The target was a bacterial cupin type-2 domain-containing protein: MSVLDLSKTPVHLGLGATVLPQPPHDGSMEWYQRYGAAHADDGAEGRLVAVHSFDADWATWEVHPNGEELVYIISGKMTLIQDIDGEHREVQMAAGEAAINPRGVWHTAKVVEPVTALFITAGEGTRNEVR

The starting binder was a nanobody, numbered sequentially along its chain: QLQLQESGPGLVKPSETLSLTCTVSGGSISGLGYAWGWIRQPPGKGLEWIGHIYDLEITNYNPSLENRVTISVDTSKNQFSLKLSSVTAADTAVYYCARGQVQGAFAFPNLGGYRGQGTLVTVSS

Backbone model:
């Protein structure tokens, strides 16, 4: 039994209440393709747990059409922006706080202080678009 | 304020190796979740991703170039580099160095954010 560094080794929460360490994140699109193929039978109930750090405003909008996402701030400060019916809802977040990205809601972020965040995401069908 | 600046020869002979360095200032090249990489724009064409180094250790290269490309990092100089071997006239382009970050749950680093001003490299026979 080993300790996991979630910033390097994401975890899949699968059907049957499983917790499955994934191959280390390699910075490629192919990593997500392999992840999706390996866990396709879990469908929309499968969740990916990952930790990411970022210090600049996001360059893209992201959407999870088939599930919700929990975002938890480990450190730093950011403004989460959700596009709800053409209106931008801004949510200020700091360490210890969490927000929910509803299914089908495009979201992005502005960084106030460098952020490390935990993401728990129903990622089937996720898309990105340039801001 | 992070800044990236390309340097290297603007003229390279066919069959030789194109070698460029990117100097990073206003921030450290060290950090989790960042990619440091290269893109290019041939005359009259769109941008082409060359490759990047992720988390200072994992390289990802464009499959069409991967047998000719090496990207490396020198943390002591806050620099990273590109070597493209066996160049031909088709490798003439404006070359940009760039940083990408992983942002969001299902995103890979996009090198379109922080980018240098670009440097023209001409391969001349």
């Amino acid at each position: 039994m080993s300790v996991l560094d979630l910033s390097k080794t994401p975890v899949h929460l699968g059907l049957g209440a499983t917790v499955l360490p994934q191959p280390p994140h390699d910075g490629s699109m192919e990593w997500y393709q392999r992840y999706g193929a390996a866990h396709a039978d879990d469908g929309a109930e499968g969740r990916l747990v990952a930790v990411h750090s970022f210090d600049a405003d996001w360059a893209t909008w992201e959407v999870h059409p088939n599930g919700e996402e929990l975002v938890y701030i480990i450190s730093g400060k950011m403004t989460l922006i959700q596009d709800i019916d053409g209106e931008h809802r801004e949510v200020q977040m700091a360490a210890g706080e969490a927000a929910i990205n509803p299914r089908g809601v495009w979201h992005t972020a502005k960084v106030v202080e460098p952020v490390t965040a935990l993401f728990i995401t129903a990622g089937e069908g996720t898309r990105n678009e340039v801001r | 304020q992070l800044q990236l600046q390309e340097s290297g020869p603007g003229l390279v002979k066919p069959s030789e190796t194109l070698s460029l360095t990117c100097t990073v200032s206003g921030g450290s090249i060290s950090g989790l979740g960042y990619a440091w990489g290269w893109i290019r724009q041939p005359p009259g064409k769109g941008l082409e991703w060359i490759g990047h180094i992720y988390d200072l250790e994992i390289t990802n290269y464009n499959p069409s170039l991967e047998n000719r490309v090496t990207i490396s990092v020198d943390t002591s100089k806050n620099q990273f580099s590109l070597k493209l071997s066996s160049v031909t006239a088709a490798d003439t382009a404006v070359y940009y160095c760039a940083r990408g970050q992983v942002q969001g749950a299902f995103a890979f680093p996009n090198l379109g954010g922080y980018r240098g001003q670009g440097t023209l490299v001409t391969v001349s026979s």

Every structure and effect described here came from a computer prediction of the interface, not from a measurement.

## Variant 1: position 104

Glycine 104, in the binder's CDR3 loop, was changed to arginine. The glycine had only grazed target His52, Trp58, Glu62 and Phe119. With this substitution, the binder was predicted to bind far worse than the starting design, which remained the template for further substitutions.

The variant could not be placed reliably on the target. Glycine has only a hydrogen for a side chain, so the long, charged arginine probably needed more room than the site offered.

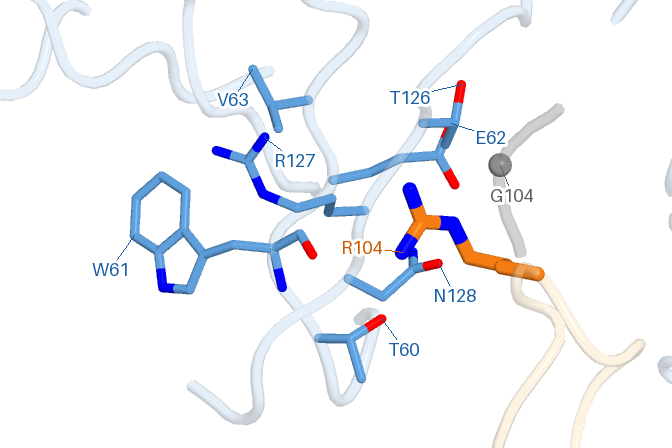
Glycine 104 to arginine, overlaid on the template's pose, with the old residue in gray, the new in orange and target residues including Thr60, Trp61 and Glu62 in blue. Each close-up shows one of several predicted models, with close polar atoms joined by dashes; only those that persist from model to model count as bonds in the text.

## Variant 2: positions 104, 108 and 109

This variant changed glycine 104 to isoleucine, phenylalanine 108 to threonine and proline 109 to leucine, all in CDR3. Gly104 had lain near target Trp58, Phe108 against target Ser28 and Met29, and Pro109 against target Gly27. The variant lost much of its predicted affinity, and the template was kept.

No dependable binding pose emerged. Crowding at 104 may have been enough, although losing an aromatic ring and a loop-stiffening proline could also have mattered.

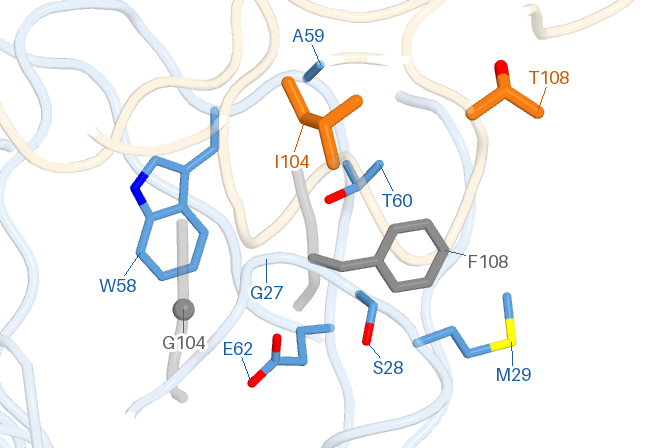
Glycine 104 to isoleucine and phenylalanine 108 to threonine, overlaid on the template's pose near target Ser28, Met29 and Trp58.

## Variant 3: position 107

Alanine 107 in CDR3, whose backbone hydrogen-bonded to target Tyr32, was changed to glycine. When this substitution went in, computed affinity rose, and the variant became the template.

Gly107 kept the same bond, which requires no side chain. The contacts did not explain the gain, though glycine may have let the loop adopt a less strained shape.

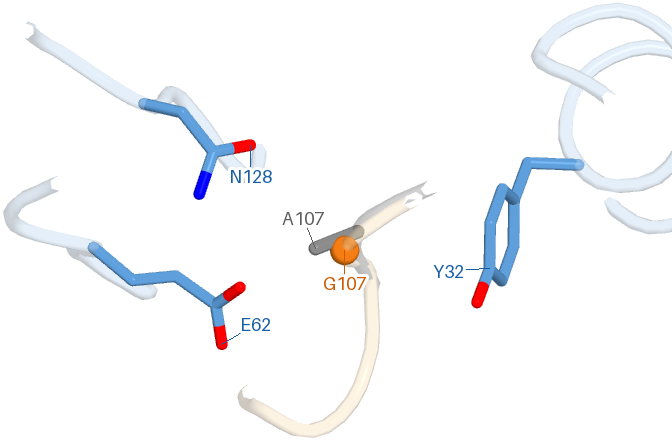
Alanine 107 to glycine beside target Tyr32, Glu62 and Asn128.

## Variant 4: positions 54, 60 and 104

Tyrosine 54 to arginine and asparagine 60 to phenylalanine, both in CDR2, accompanied glycine 104 to aspartate. Tyr54 had rested on target Asp26 and Gly27, Asn60 had hydrogen-bonded to their backbone, and Gly104 had brushed target Glu62. The binder was expected to bind far worse with these changes, and none was retained.

Its position on the target was uncertain. Phenylalanine cannot make asparagine's side-chain hydrogen bonds, and Asp104 may have brought both bulk and a repelling charge close to target Glu62.

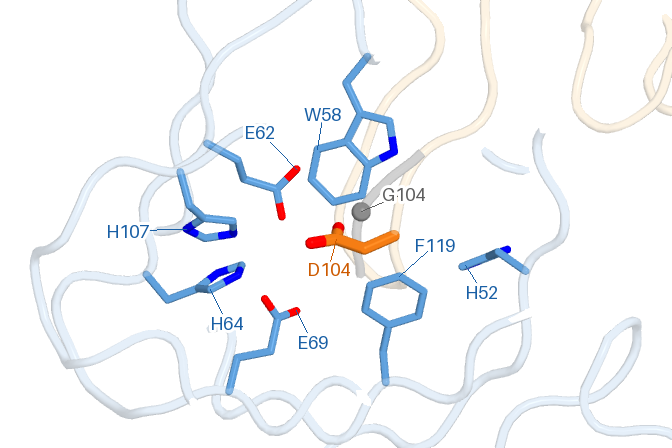
Glycine 104 to aspartate among target His52, Trp58, Glu62 and Phe119.

## Variant 5: positions 55, 60 and 108

The binder's aspartate 55, in CDR2, was changed to tyrosine, asparagine 60 to serine and phenylalanine 108 to tyrosine. Asp55 had scarcely reached target Lys8, Asn60 had bonded to the backbone of target Asp26 and Gly27, and Phe108 had leaned on target Met29. This variant lost predicted affinity and was set aside.

Tyr55 packed against target Lys8, and Tyr108 stayed on target Met29. Binder Glu57 gained a salt bridge to that lysine, and binder Tyr54 reached target His25. Ser60, however, only skimmed target Asp26 and Ser28. The shorter side chain's loss of hydrogen bonds may have outweighed the added contacts.

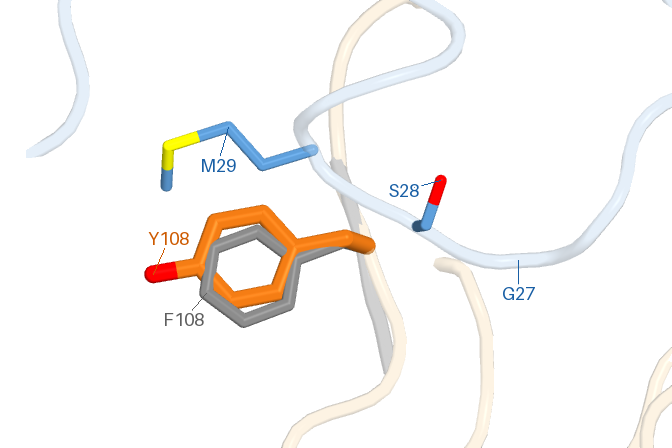
Phenylalanine 108 to tyrosine beside target Gly27, Ser28 and Met29.

## Variant 6: position 104

Glycine 104, still in light contact with target His52, Trp58, Glu62 and Phe119, was changed to isoleucine alone. With it in place, modelled affinity fell sharply, so the template stood.

No trustworthy pose was found. Isoleucine was thus damaging without its companions from variant 2. Since a hydrophobic residue fared like arginine, size seemed a likelier cause than charge.

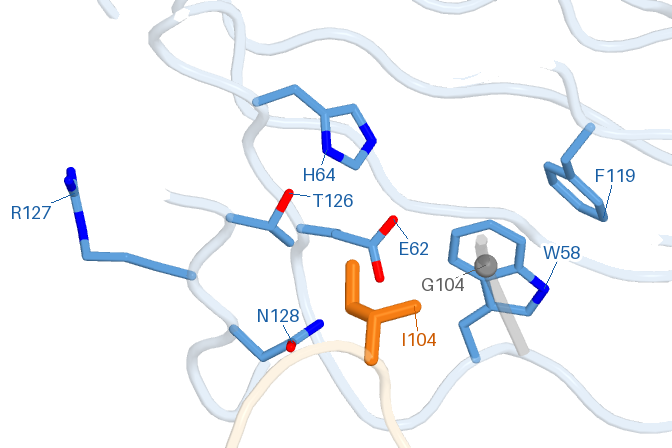
Glycine 104 to isoleucine, overlaid on the template's pose near target Trp58, Glu62 and Phe119.

## Variant 7: positions 103, 104 and 106

Glutamine 103 was changed to tyrosine, glycine 104 to phenylalanine and phenylalanine 106 to tryptophan. Gln103 had packed against target Trp58, which Gly104 also grazed, and hydrogen-bonded to target Thr60 and the Ala59 backbone. Phe106 had nestled among target Tyr32, Tyr35, Leu48, Thr121, Gly123 and Thr126, its backbone bonded to target Glu62. The resulting binder was predicted to bind far worse and was dropped.

It had no convincing placement. Enlarging these closely spaced CDR3 residues probably overfilled the site, but the change at 104 prevented a separate verdict on the others.

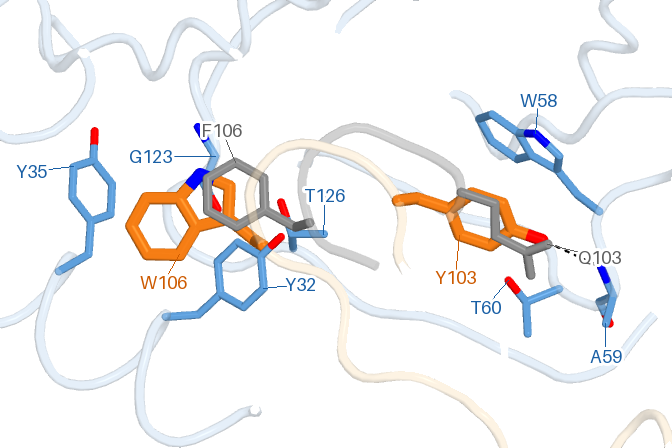
Phenylalanine 106 to tryptophan and glutamine 103 to tyrosine, with target Tyr32, Tyr35, Trp58 and Thr60.

## Variant 8: position 114

Tyrosine 114, which lay against target Ala56 from the end of CDR3, was changed to phenylalanine. The variant kept about the same predicted affinity and did not replace the template.

Phe114 made no consistent contact with the target, suggesting that neither the hydroxyl group nor the original packing had contributed much.

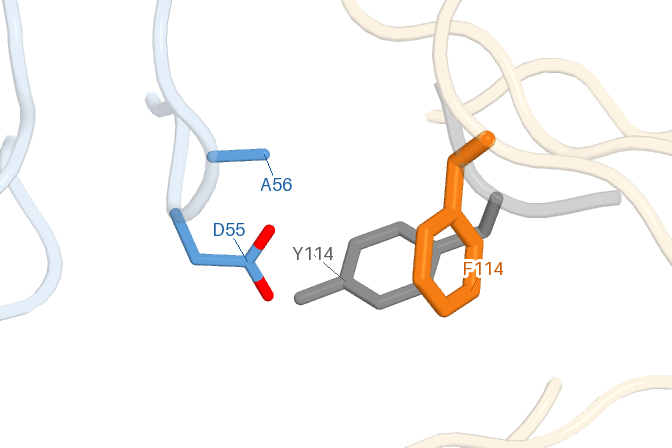
Tyrosine 114 to phenylalanine near target Asp55 and Ala56.

## Variant 9: positions 105, 107 and 108

Alanine 105 was changed to glycine, glycine 107 back to alanine and phenylalanine 108 to methionine. Ala105 had touched target Phe119 and Thr121, with its backbone bonded to target Glu62. Gly107 had bonded to target Tyr32, and Phe108 had rested on target Met29. When all three went in, computed affinity rose, making this the template.

Gly105 made only faint contacts, while Ala107 and Met108 kept their predecessors' partners. Elsewhere, binder Asn60 reached target Ser28, Gln103 bonded to the target Ala56 backbone, and Gln101 traded packing on that alanine for a hydrogen bond to target Asp55. The loop may have resettled favorably, but no single substitution could be credited.

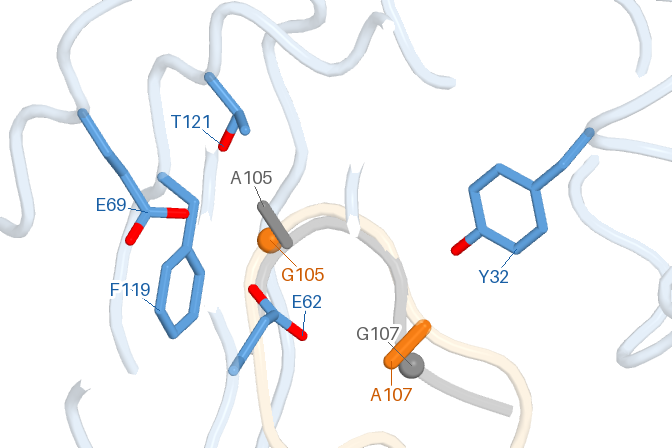
Alanine 105 to glycine and glycine 107 to alanine, with target Tyr32, Glu62, Phe119 and Thr121.

## Variant 10: positions 107, 109 and 110

Within CDR3, alanine 107 was changed to isoleucine, proline 109 to tyrosine and asparagine 110 to tyrosine. Ala107 had bonded through its backbone to target Tyr32, Pro109 had covered target Gly27, and Asn110 had just reached target Ala59 and Thr60. So altered, the binder was expected to bind far worse, and the template was unchanged.

The pose was too uncertain to assign contacts. Every replacement was larger, so this stretch of loop may no longer have fitted against the target.

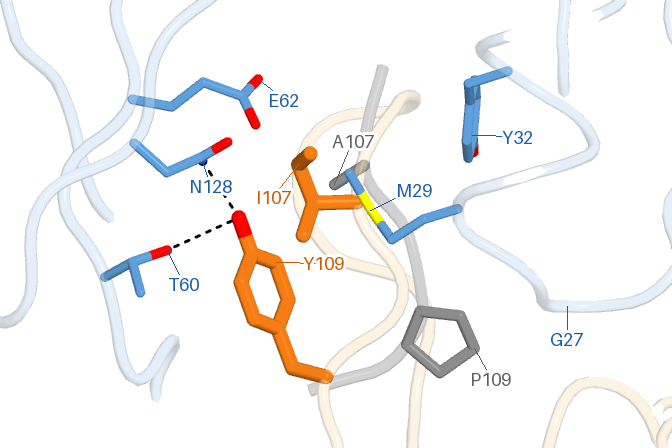
Alanine 107 to isoleucine and proline 109 to tyrosine near target Gly27, Met29 and Tyr32.

## Variant 11: position 105

Glycine 105, loosely surrounded by target Leu48, Glu62, Glu69, Phe119 and Thr121, was changed to phenylalanine. The variant lost a great deal of predicted affinity and was not kept.

Phe105 made backbone hydrogen bonds to target Tyr32 and Glu62 and packed against target Tyr32, Leu48, His64, Thr121, Gly123 and Thr126. That was largely the pocket used by binder Phe106, so the new ring may have forced the loop to shift. Consistent with this, binder Gln101 and Gln103 lost hydrogen bonds to target residues 55 to 57, although other bonds formed.

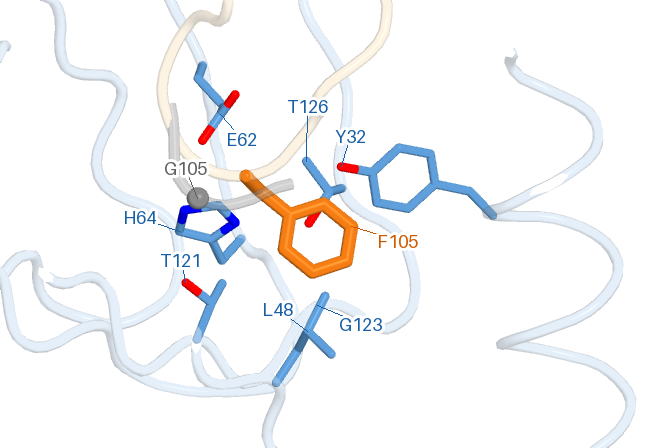
Glycine 105 to phenylalanine among target Tyr32, Leu48, His64 and Thr121.

## Variant 12: positions 58, 105 and 108

Isoleucine 58 in CDR2 was changed to phenylalanine, glycine 105 back to alanine and methionine 108 to tyrosine. Ile58 had touched target Asp26, Gly105 had sat loosely by target Phe119 and Thr121, and Met108 had met target Met29. With these substitutions, modelled affinity rose, and the variant became the template.

Phe58 spanned target Pro24 and Asp26, while Tyr108 stayed on target Met29. Ala105 again packed against target Phe119 and Thr121, and its backbone and that of Phe106 bonded to target Glu62. Binder Gln101 exchanged a bond to the target Asp55 side chain for one to the Ser53 backbone. Aromatic rings pack well against proline, and a methyl group can fill a small gap; either could have helped.

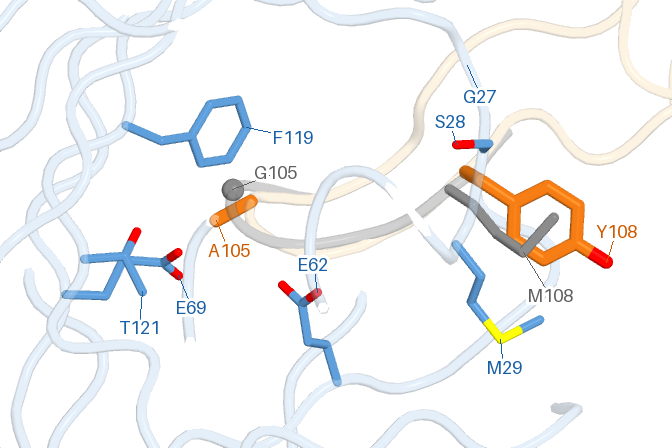
Glycine 105 to alanine and methionine 108 to tyrosine, with target Met29, Glu62, Phe119 and Thr121.

## Variant 13: position 104

Glycine 104 to isoleucine was tested in this template, where the glycine again brushed target His52, Trp58, Glu62 and Phe119. The binder was predicted to bind far worse, and glycine stayed.

This time the contacts could be read. Ile104 packed against target Trp58 and Phe119, but binder Gln103 lost its bonds to the backbone of target Ala56 and Asp57, and Gln101 switched from target Ser53 to Ala56. Making room for the side chain apparently displaced its neighbors.

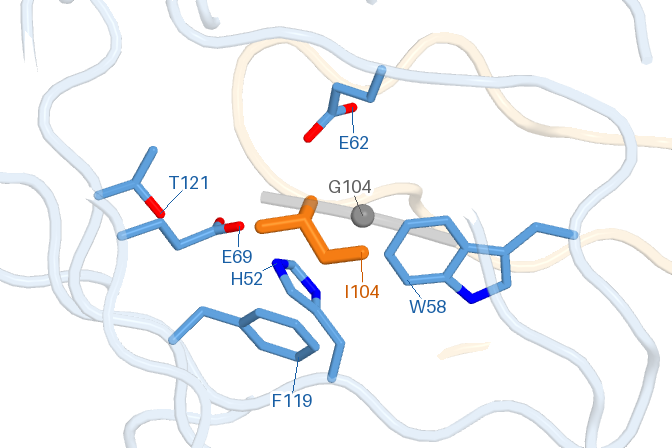
Glycine 104 to isoleucine among target His52, Trp58, Glu62 and Phe119.

## Variant 14: positions 60, 104 and 105

Asparagine 60 was changed to aspartate, glycine 104 to asparagine and alanine 105 to serine. Asn60 had bonded to the backbone of target Asp26 and Gly27, Gly104 had grazed target Trp58, and Ala105 had touched target Phe119 and Thr121. The variant suffered a large loss of computed affinity and was discarded.

Asn104 packed against target Trp58 and Glu62 and bonded to Thr60, while Ser105 added hydrogen bonds to target Glu62, His64, Glu69 and Thr121. Asp60 kept only its packing on target Ser28, and CDR2 lost its packing on target Pro24 and His25. Burying polar groups means stripping away water, and the new bonds may not have repaid that cost, the bulk at 104 and the CDR2 losses.

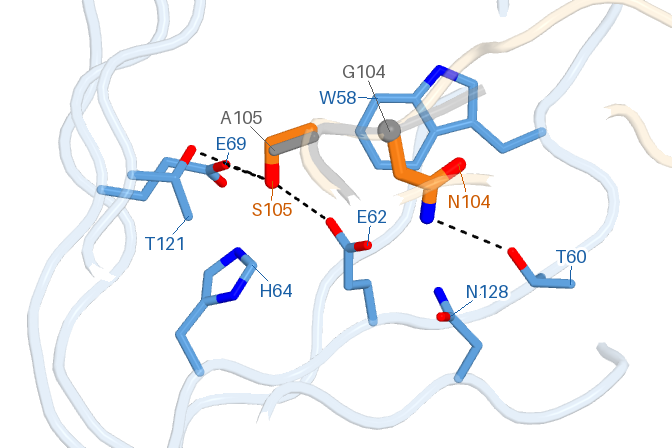
Alanine 105 to serine and glycine 104 to asparagine near target Thr60, Glu62, His64 and Glu69.

## Variant 15: positions 32, 54 and 101

Leucine 32 in CDR1 was changed to aspartate, tyrosine 54 to histidine and glutamine 101 in CDR3 to tyrosine. Leu32 had hardly touched target Asp5, whereas Tyr54 had covered target His25, Asp26 and Gly27. Gln101 had packed against target Phe54 and bonded to the backbone on either side of it. When these substitutions went in, predicted affinity fell steeply, leaving the template in place.

No reliable complex emerged. Losing the glutamine's amide and shrinking the ring at binder position 54 were plausible causes, but neither was tested alone.

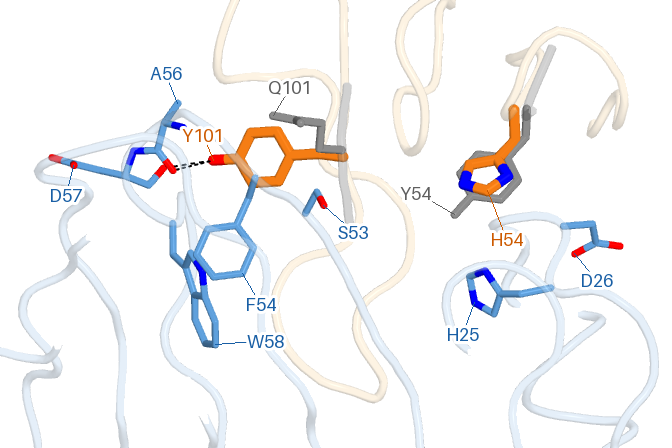
Glutamine 101 to tyrosine and tyrosine 54 to histidine, with target His25, Asp26, Ser53 and Phe54.

## What the predictions favored

The best design was variant 12: QLQLQESGPGLVKPSETLSLTCTVSGGSISGLGYAWGWIRQPPGKGLEWIGHIYDLEFTNYNPSLENRVTISVDTSKNQFSLKLSSVTAADTAVYYCARGQVQGAFAYPNLGGYRGQGTLVTVSS

It differed from the start only by isoleucine 58 to phenylalanine and phenylalanine 108 to tyrosine. It was predicted to bind far better than the start, with moderate confidence in the modelled interface.

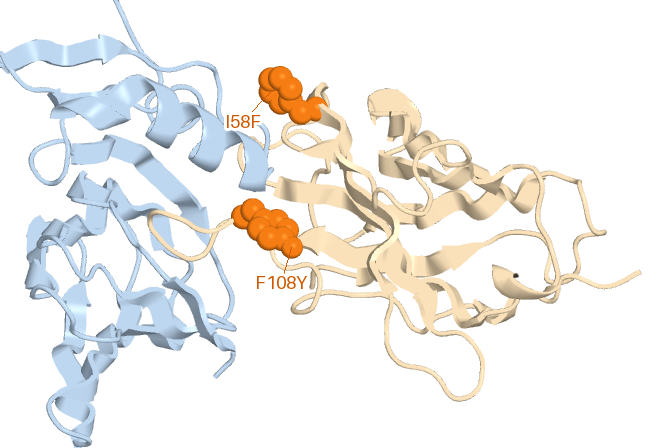
The final complex, with the target in pale blue, the binder in pale orange and binder Phe58 and Tyr108 as orange spheres.

CDR3 carried most of the interface. The favored design placed Phe106 in the pocket lined by target Tyr32, Tyr35 and Leu48, paired Arg99 with target Asp55, and used the amides of Gln101 and Gln103 to hold the target backbone. In CDR2, aromatic residues at 54 and 58 and a hydrogen-bonding Asn60 lay along the target loop from Pro24 to Ser28. Phenylalanine, methionine and tyrosine at binder position 108 all packed against target Met29, and the tyrosine's own contribution was never isolated.

Most clearly, the predictions favored small residues around binder Phe106: glycine at 104, and alanine or glycine at 105 and 107. They argued against every side chain tried at 104, against a large ring at 105 and, less directly, against replacing Asn60, even when the variant made new contacts.